An arginine on a helix of YhcF, a GntR-family DNA-binding transcriptional regulator from Bacillota, is the most distinctive residue of this target site. The starting design, an 88-residue minibinder, surrounds it with acidic and hydrophobic side chains. All structures here are computed, and each effect described comes from a model's assessment of the interface, not from measurement.

Target sequence: MPWNFDNSIPIYLQIMNEIQRKIFSSELHPGDKLPSIRDLAKEANVNPNTMQKALQELEALGLIQTERTSGKFVTEEEAKILQLKESYIEDKLKPFLTEMKKLGLAKADVIDRITRCKEETT

Starting design: HPPRISEEHLDAIYSEYARLYLRADEVGEVLTDGAKLALWRQIRAYNEEFKALFKQAEANSDSALGFEYVRQIDVVRDKIYSLFDQIQ

Predicted structure:
């Protein structure tokens, strides 16, 4: 995983966000095994408590599950993944739309601009 | 042939250390009782000892010396759990 931390944001939140994005984009599939916390902490160059906190929060959300002797796995509950993905998207959209409203744009104006300014990435 | 500590065993020990380290952080955030703070400081000291012992076990994972460090980790871990129980 490429790790490029912004020092203005708690590191454990950035770890959570990166793993969430991989799950929501299907880069990590339901039932996939995560690397060990030891390997993740070494790769990210973070203290063990920081990585543990990130994984603990992902488990509390229900996105990952600990199997006692086997490690940590992406949940097999696809409906849970979809629910959390929709909530994640909404959390990105609401602040964006609030800022656009402050600039004098109604939601319809934002939609129109998105529709006309769509860029292809390849 | 000397026994070796498996990567899976090292991963399990590290995972337990990470949990105990985080638990100590979380307890320290809410403690105000002076007697419990003294116990918490002992937990912190044992967490540092656990860390040092783990580095030695990892560095010596292919020898009998590594298993001696694992034995010492078990002793320190048990002390940490006992102190957490006392804080409860």
């Amino acid at each position: 995983m490429p790790w490029n931390f912004d020092n203005s944001i708690p590191i454990y939140l950035q770890i959570m966000n990166e793993i969430q994005r991989k799950i929501f984009s299907s880069e990590l599939h339901p039932g996939d095994k995560l690397p060990s916390i030891r390997d993740l902490a070494k790769e990210a160059n973070v203290n063990p408590n920081t990585m543990q906190k990130a994984l603990q929060e992902l488990e509390a959300l229900g996105l990952i599950q600990t199997e006692r002797t086997s490690g940590k796995f992406v949940t097999e509950e696809e409906a849970k993944i979809l629910q959390l993905k929709e909530s994640y998207i909404e959390d990105k959209l609401k602040p964006f739309l609030t800022e656009m409203k402050k600039l004098g744009l109604a939601k319809a104006d934002v939609i129109d601009r998105i529709t006309r300014c769509k860029e292809e990435t390849t | 042939h000397p026994p070796r500590i498996s990567e899976e065993h090292l991963d399990a020990i590290y995972s337990e250390y990470a949990r105990l380290y985080l638990r100590a952080d979380e307890v320290g955030e809410v403690l105000t009782d002076g007697a419990k703070l003294a116990l918490w400081r002992q937990i912190r000291a044992y967490n540092e000892e656990f860390k040092a012992l783990f580095k030695q076990a990892e560095a010596n994972s292919d020898s009998a010396l590594g298993f001696e460090y694992v034995r010492q980790i078990d002793v320190v871990r048990d002390k940490i759990y006992s102190l957490f129980d006392q804080i409860q």

That arginine, Arg38, forms salt bridges with the binder's Glu7, Asp11 and Glu58 and lies against its Leu10, Tyr14 and Phe54. The binder's first helix continues across the target's Pro48, Asn49, Gln52 and Lys53. Each round modifies the current lead, initially the starting design, and is compared with it.

## Round 1: Tyr17

Arginine goes in place of the binder's Tyr17, which rests on the target's Pro48. Predicted binding is far weaker, and no reliable pose emerges. A charged group is probably a poor neighbor for the nonpolar proline ring.

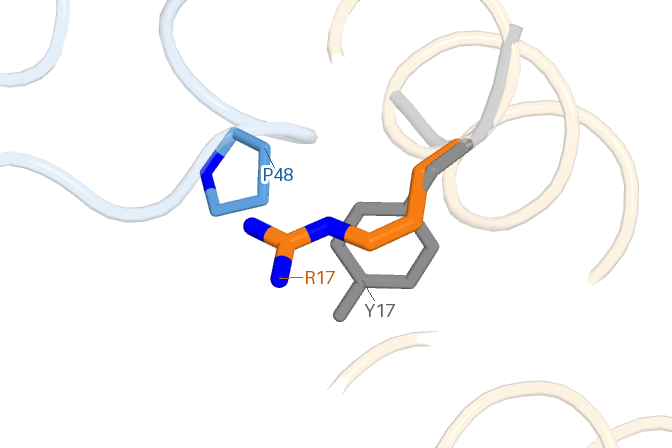
Arginine in place of Tyr17, overlaid on the lead's pose near target Pro48, with the old side chain gray, the new one orange and target residues blue. In every panel, a dashed line is a polar contact in that particular model; a bond that most other predictions lack is treated as absent in the text.

## Round 2: Leu10

This variant has valine in place of Leu10, a first-helix residue lying against the target's Arg38. It is predicted to bind much more weakly. Its placement is uncertain, but valine may be too short to cover the arginine, and it favors helices less than leucine.

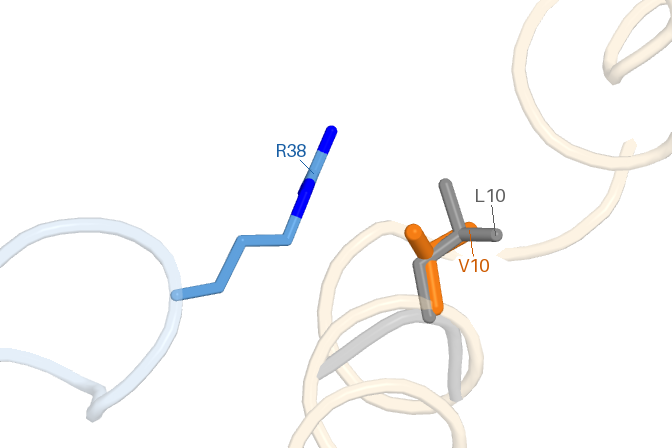
Valine in place of Leu10, beside target Arg38.

## Round 3: Glu26

Serine stands in place of Glu26, which grazes the target's Gln56 from the first helix. The predicted effect is negative. With no dependable pose, one can only suggest that serine lacks the reach for that polar contact.

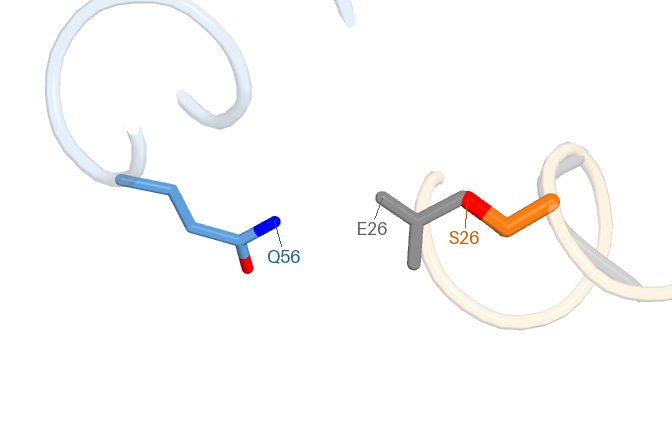
Serine in place of Glu26, overlaid on the lead's pose near target Gln56.

## Round 4: Tyr14

The replacement is phenylalanine in place of Tyr14, whose ring nestles among the target's Ile37, Arg38, Ala41 and Pro48. Predicted binding is much weaker, and the complex cannot be modelled with confidence. Only a hydroxyl is removed, so it appears important, although the contacts do not show why.

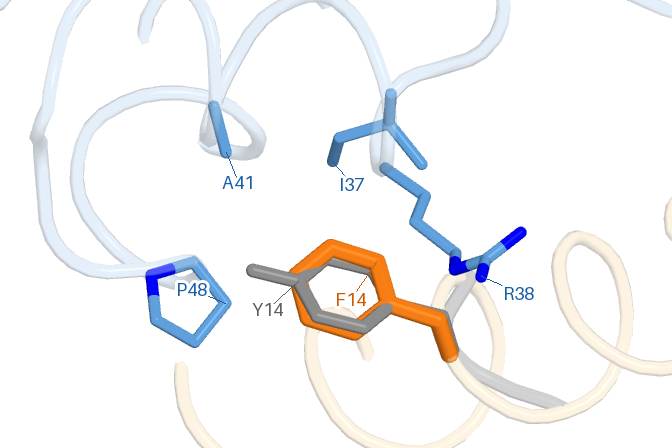
Phenylalanine in place of Tyr14, overlaid on the lead's pose with target Ile37, Arg38, Ala41 and Pro48.

## Round 5: Ser15 and Tyr21

The first helix takes arginine in place of Ser15, which brushes the target's Ile37, and tryptophan in place of Tyr21, which meets its Pro48 and Asn49. The predicted effect is strongly negative, leaving no trustworthy pose. Either larger side chain might crowd the interface.

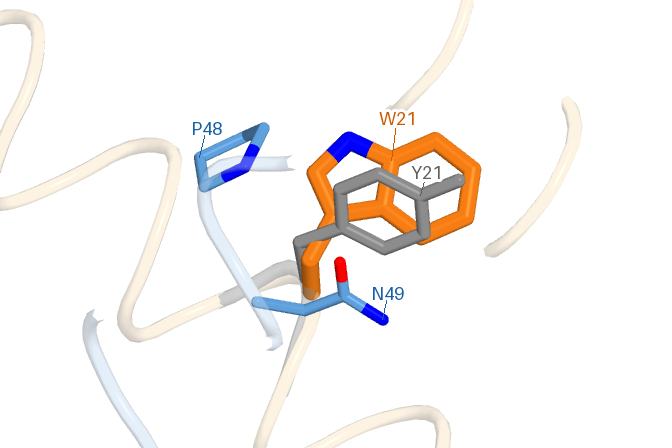
Tryptophan in place of Tyr21, overlaid on the lead's pose with target Pro48 and Asn49.

## Round 6: Tyr17

Leucine goes in place of Tyr17, against the target's Pro48. The variant is predicted to bind more tightly and becomes the current lead.

Leu17 keeps the proline contact, and the binder's Lys51 gains a hydrogen bond to the target's Asn47. Meanwhile, binder Arg19 and Tyr21 lose their contacts with Gln52 and Pro48, respectively. A compact nonpolar side chain seems to suit the proline better than tyrosine or arginine does.

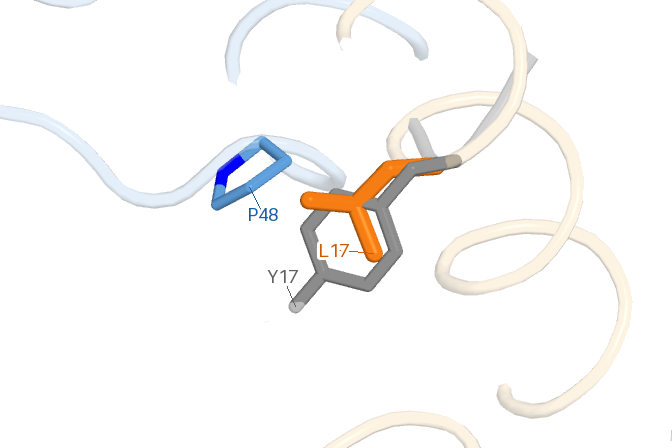
Leucine in place of Tyr17, beside target Pro48.

## Round 7: Leu22

Here threonine is in place of Leu22, which lies across the target's Asn49, Gln52 and Lys53. Predicted binding is far weaker. Thr22 only skims Asn49, Gln52 and Gln56, although binder Tyr21 returns to Pro48. Leucine probably covers the carbon portions of these polar side chains, which threonine can scarcely reach.

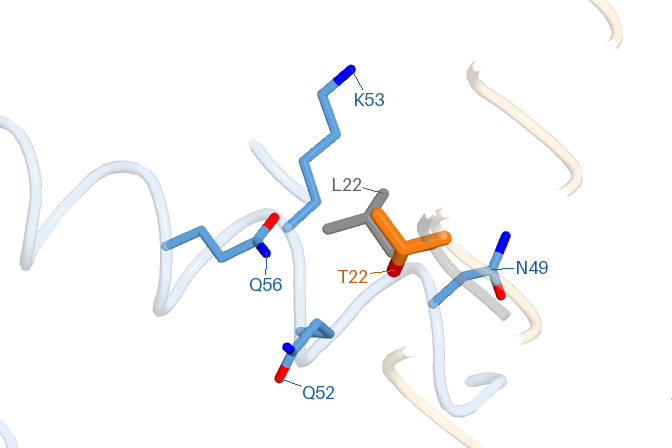
Threonine in place of Leu22, with target Asn49, Gln52, Lys53 and Gln56.

## Round 8: Asn47 and Lys51

The binder's second helix takes leucine in place of Asn47, which has no stable target contact, and leucine in place of Lys51, which hydrogen-bonds to the target's own Asn47. The predicted effect is positive, and both replacements carry forward.

Leu47 still lacks a steady partner, Leu51 trades the hydrogen bond for a light touch on target Pro48, and binder Leu22 loses contact with Asn49. These contacts do not explain the gain. Leucine may stabilize the helix, but neither replacement can be credited alone.

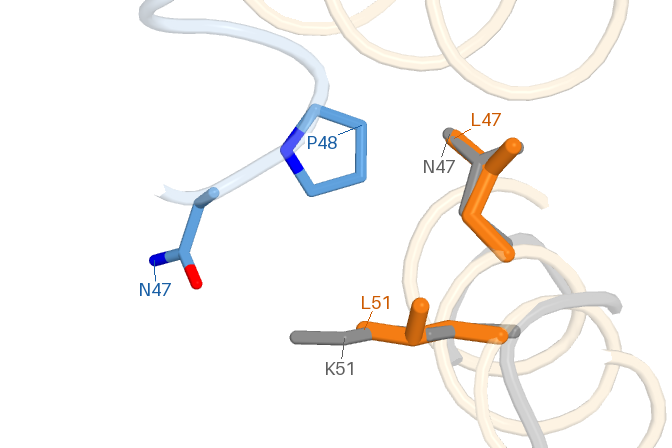
Leucines in place of binder Lys51 and Asn47, with target Asn47 and Pro48.

## Round 9: Asp11 and Glu26

This round combines glutamine in place of Asp11 with asparagine in place of Glu26. Asp11 hydrogen-bonds to the target's Ser36 and pairs with its Arg38, close to the like charge of its Asp39. In the current lead, Glu26 hydrogen-bonds to target Gln56.

The variant is predicted to bind far more weakly. Gln11 merely rests against Ser36, and Asn26 has no lasting contact. The lost salt bridge and hydrogen bonds likely outweigh any relief from charge repulsion.

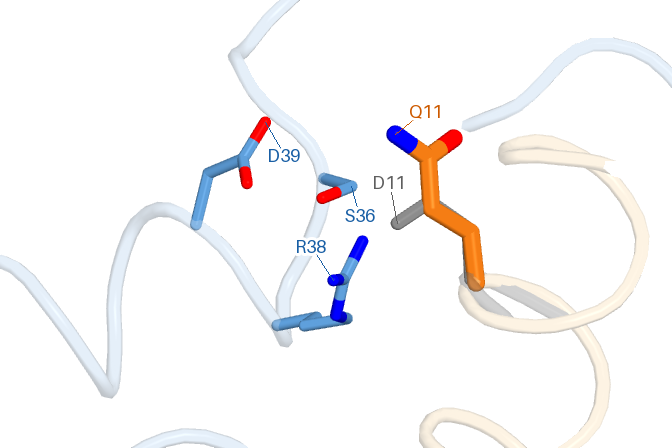
Glutamine in place of Asp11, with target Ser36, Arg38 and Asp39.

## Round 10: Val27

Leucine goes in place of Val27, a first-helix residue without a consistent target contact. Predicted binding is essentially unchanged, so valine stays. Leucine finds no partner either, presumably because the position lies outside the interface.

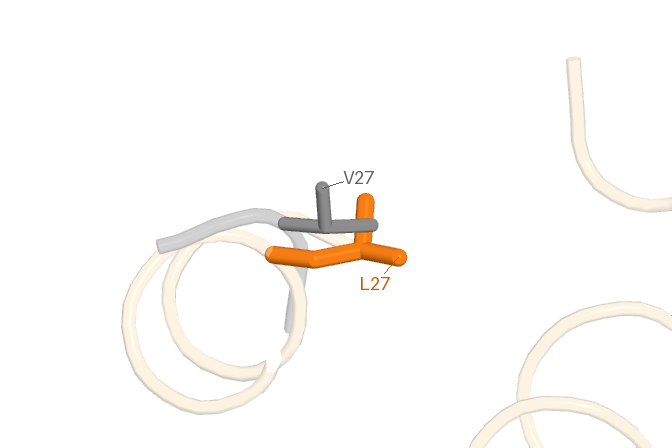
Leucine in place of Val27, with no target residue close enough to draw.

## Round 11: Ala18

The binder receives tyrosine in place of Ala18, whose methyl group sits against the target's Pro48 and Gln52. The predicted effect is strongly negative. No convincing pose results, suggesting that this space cannot hold an aromatic ring.

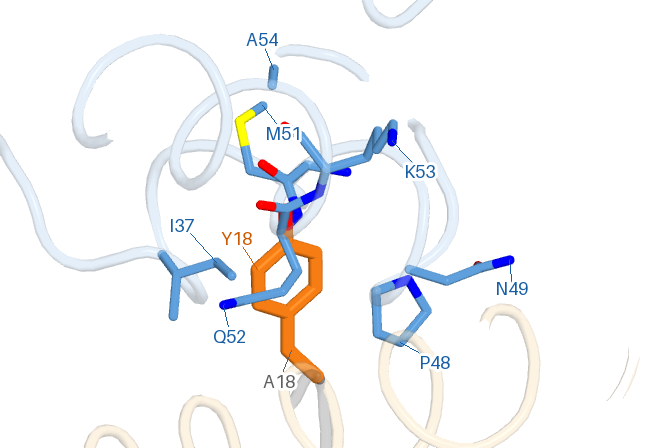
Tyrosine in place of Ala18, overlaid on the lead's pose among target residues including Pro48, Asn49 and Gln52.

## Round 12: Tyr14 and Arg19

Arginine in place of Tyr14 accompanies leucine in place of Arg19. The tyrosine sits among target Ile37, Arg38, Ala41 and Pro48, while Arg19 just reaches Gln52. Predicted binding is much weaker, with the pose unresolved. A positive charge beside the target's Arg38 is a plausible cause, though the replacements are not separated.

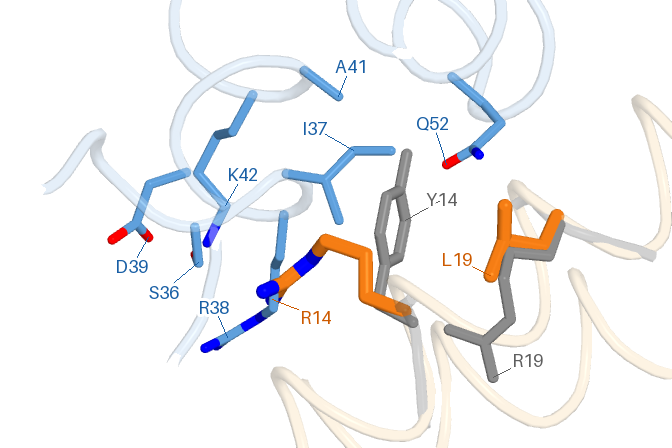
Arginine in place of Tyr14 and leucine in place of Arg19, overlaid on the lead's pose near target Ile37, Arg38, Ala41 and Gln52.

## Round 13: Tyr14 and Leu51

Histidine goes in place of Tyr14, in that same patch, and isoleucine in place of Leu51, which grazes target Pro48. This variant is predicted to bind far more weakly and has no reliable pose. Histidine may fill the patch poorly, and isoleucine's branching may also strain the second helix.

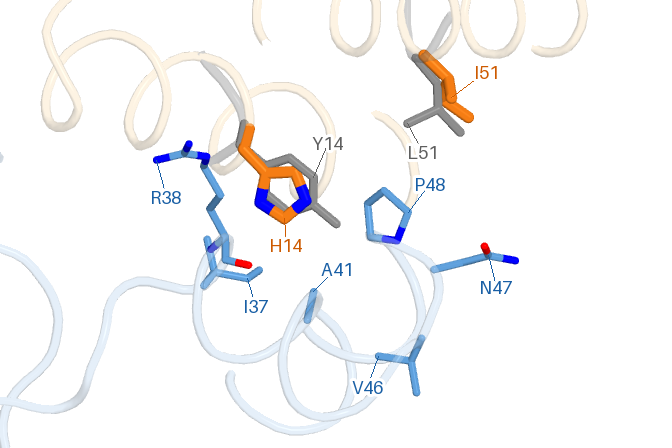
Histidine in place of Tyr14 and isoleucine in place of Leu51, overlaid on the lead's pose near target Ile37, Arg38, Ala41 and Pro48.

## Round 14: Leu10

Tyrosine stands in place of Leu10, alongside the target's Arg38. The predicted effect is about neutral, and the current lead keeps leucine. Tyr10 also lies against the arginine, so the position seems to accept a larger side chain more readily than the shorter valine.

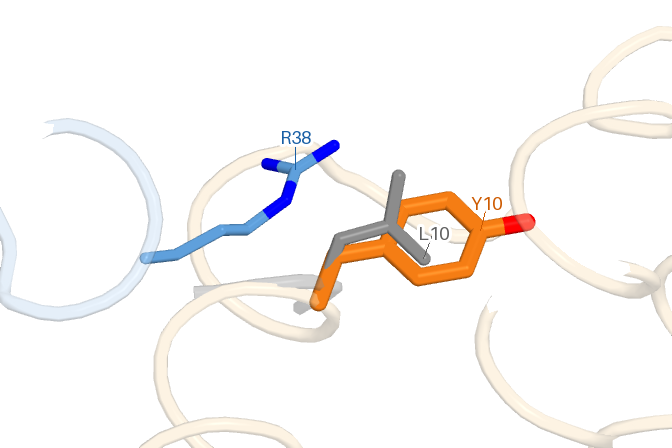
Tyrosine in place of Leu10, beside target Arg38.

## Round 15: Tyr21

The replacement is methionine in place of Tyr21, which in the current lead contacts target Pro48 and Asn49. Predicted binding is stronger, and methionine is kept. Met21 holds both contacts, while binder Arg19 settles back against Gln52. A slim, flexible side chain may follow this surface better than the rigid rings of tyrosine or tryptophan.

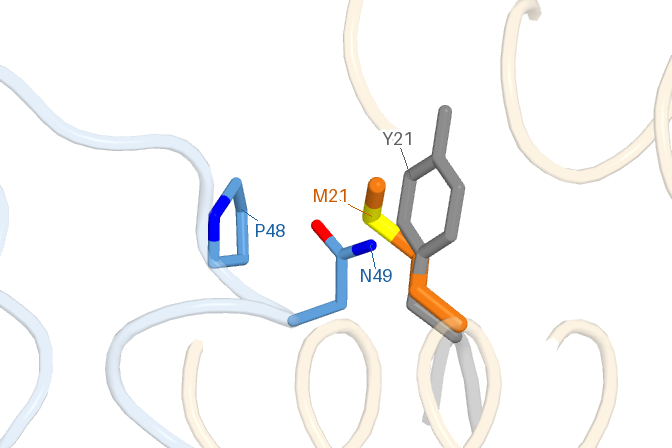
Methionine in place of Tyr21, with target Pro48 and Asn49.

## Round 16: Ala18 and Leu22

The first helix takes histidine in place of Ala18, next to target Pro48 and Gln52, and threonine in place of Leu22, next to Gln52 and Lys53. The predicted effect is large and negative, and the binder's placement is uncertain. Both may contribute, since a ring at position 18 and threonine at position 22 each fare poorly alone.

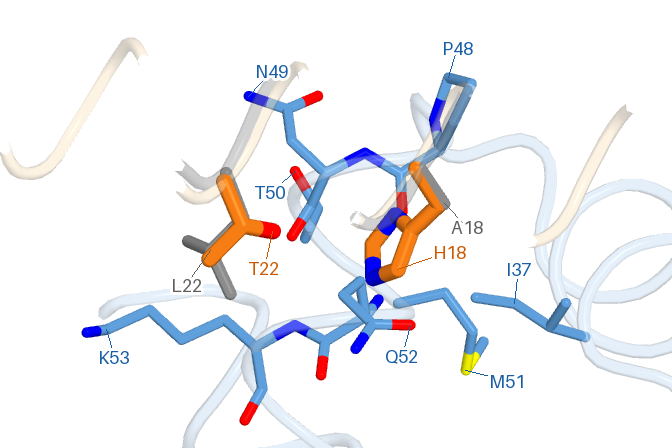
Histidine in place of Ala18 and threonine in place of Leu22, overlaid on the lead's pose near target Pro48, Asn49, Gln52 and Lys53.

## Round 17: Leu10 and Glu58

Phenylalanines go in place of Leu10 and Glu58. Both original residues touch the target's Arg38, and Glu58, on the second helix, forms salt bridges with it and Lys42. Predicted binding is far weaker, without a dependable pose. Because position 10 tolerates tyrosine, the lost charge pairing is the likelier cause, though neither replacement is tested alone.

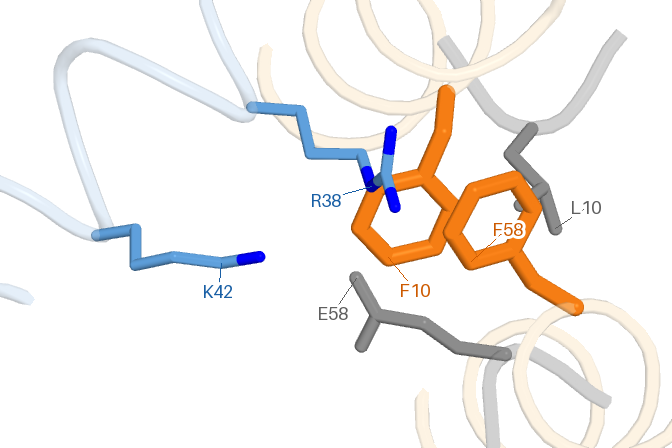
Phenylalanines in place of Glu58 and Leu10, overlaid on the lead's pose with target Arg38 and Lys42.

## What the predictions favor

The best design overall is the lead from round 15, carrying Leu17, Met21, Leu47 and Leu51. Its interface is modelled with confidence, and it is predicted to bind far more tightly than the start.

Final design: HPPRISEEHLDAIYSELARLMLRADEVGEVLTDGAKLALWRQIRAYLEEFLALFKQAEANSDSALGFEYVRQIDVVRDKIYSLFDQIQ

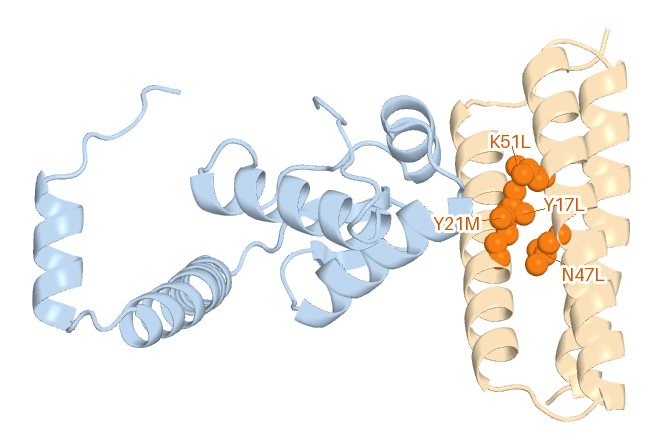
The final complex, with the target pale blue, the binder pale orange and side chains that differ from the start as orange spheres.

Around the target's Arg38, the predictions favor acidic binder residues at positions 11 and 58, leucine or tyrosine at 10, and specifically tyrosine at 14. The evidence for the acids comes from paired replacements. The binder's Glu7 and Phe54 complete this cluster and its Asp25 hydrogen-bonds to target Asn49, but these are untested.

Along the target's stretch from Pro48 to Gln56, the favored binder has a small alanine at 18, a flexible methionine at 21, leucine at 22 and glutamate at 26. Leucine is also preferred at 17, and jointly at 47 and 51, although none is a firm contact in the final model.

The predictions argue against replacing Tyr14, putting arginine at 17 or a ring at 18, shortening the side chains at 10, 22 or 26, and removing the acids that face the target's Arg38.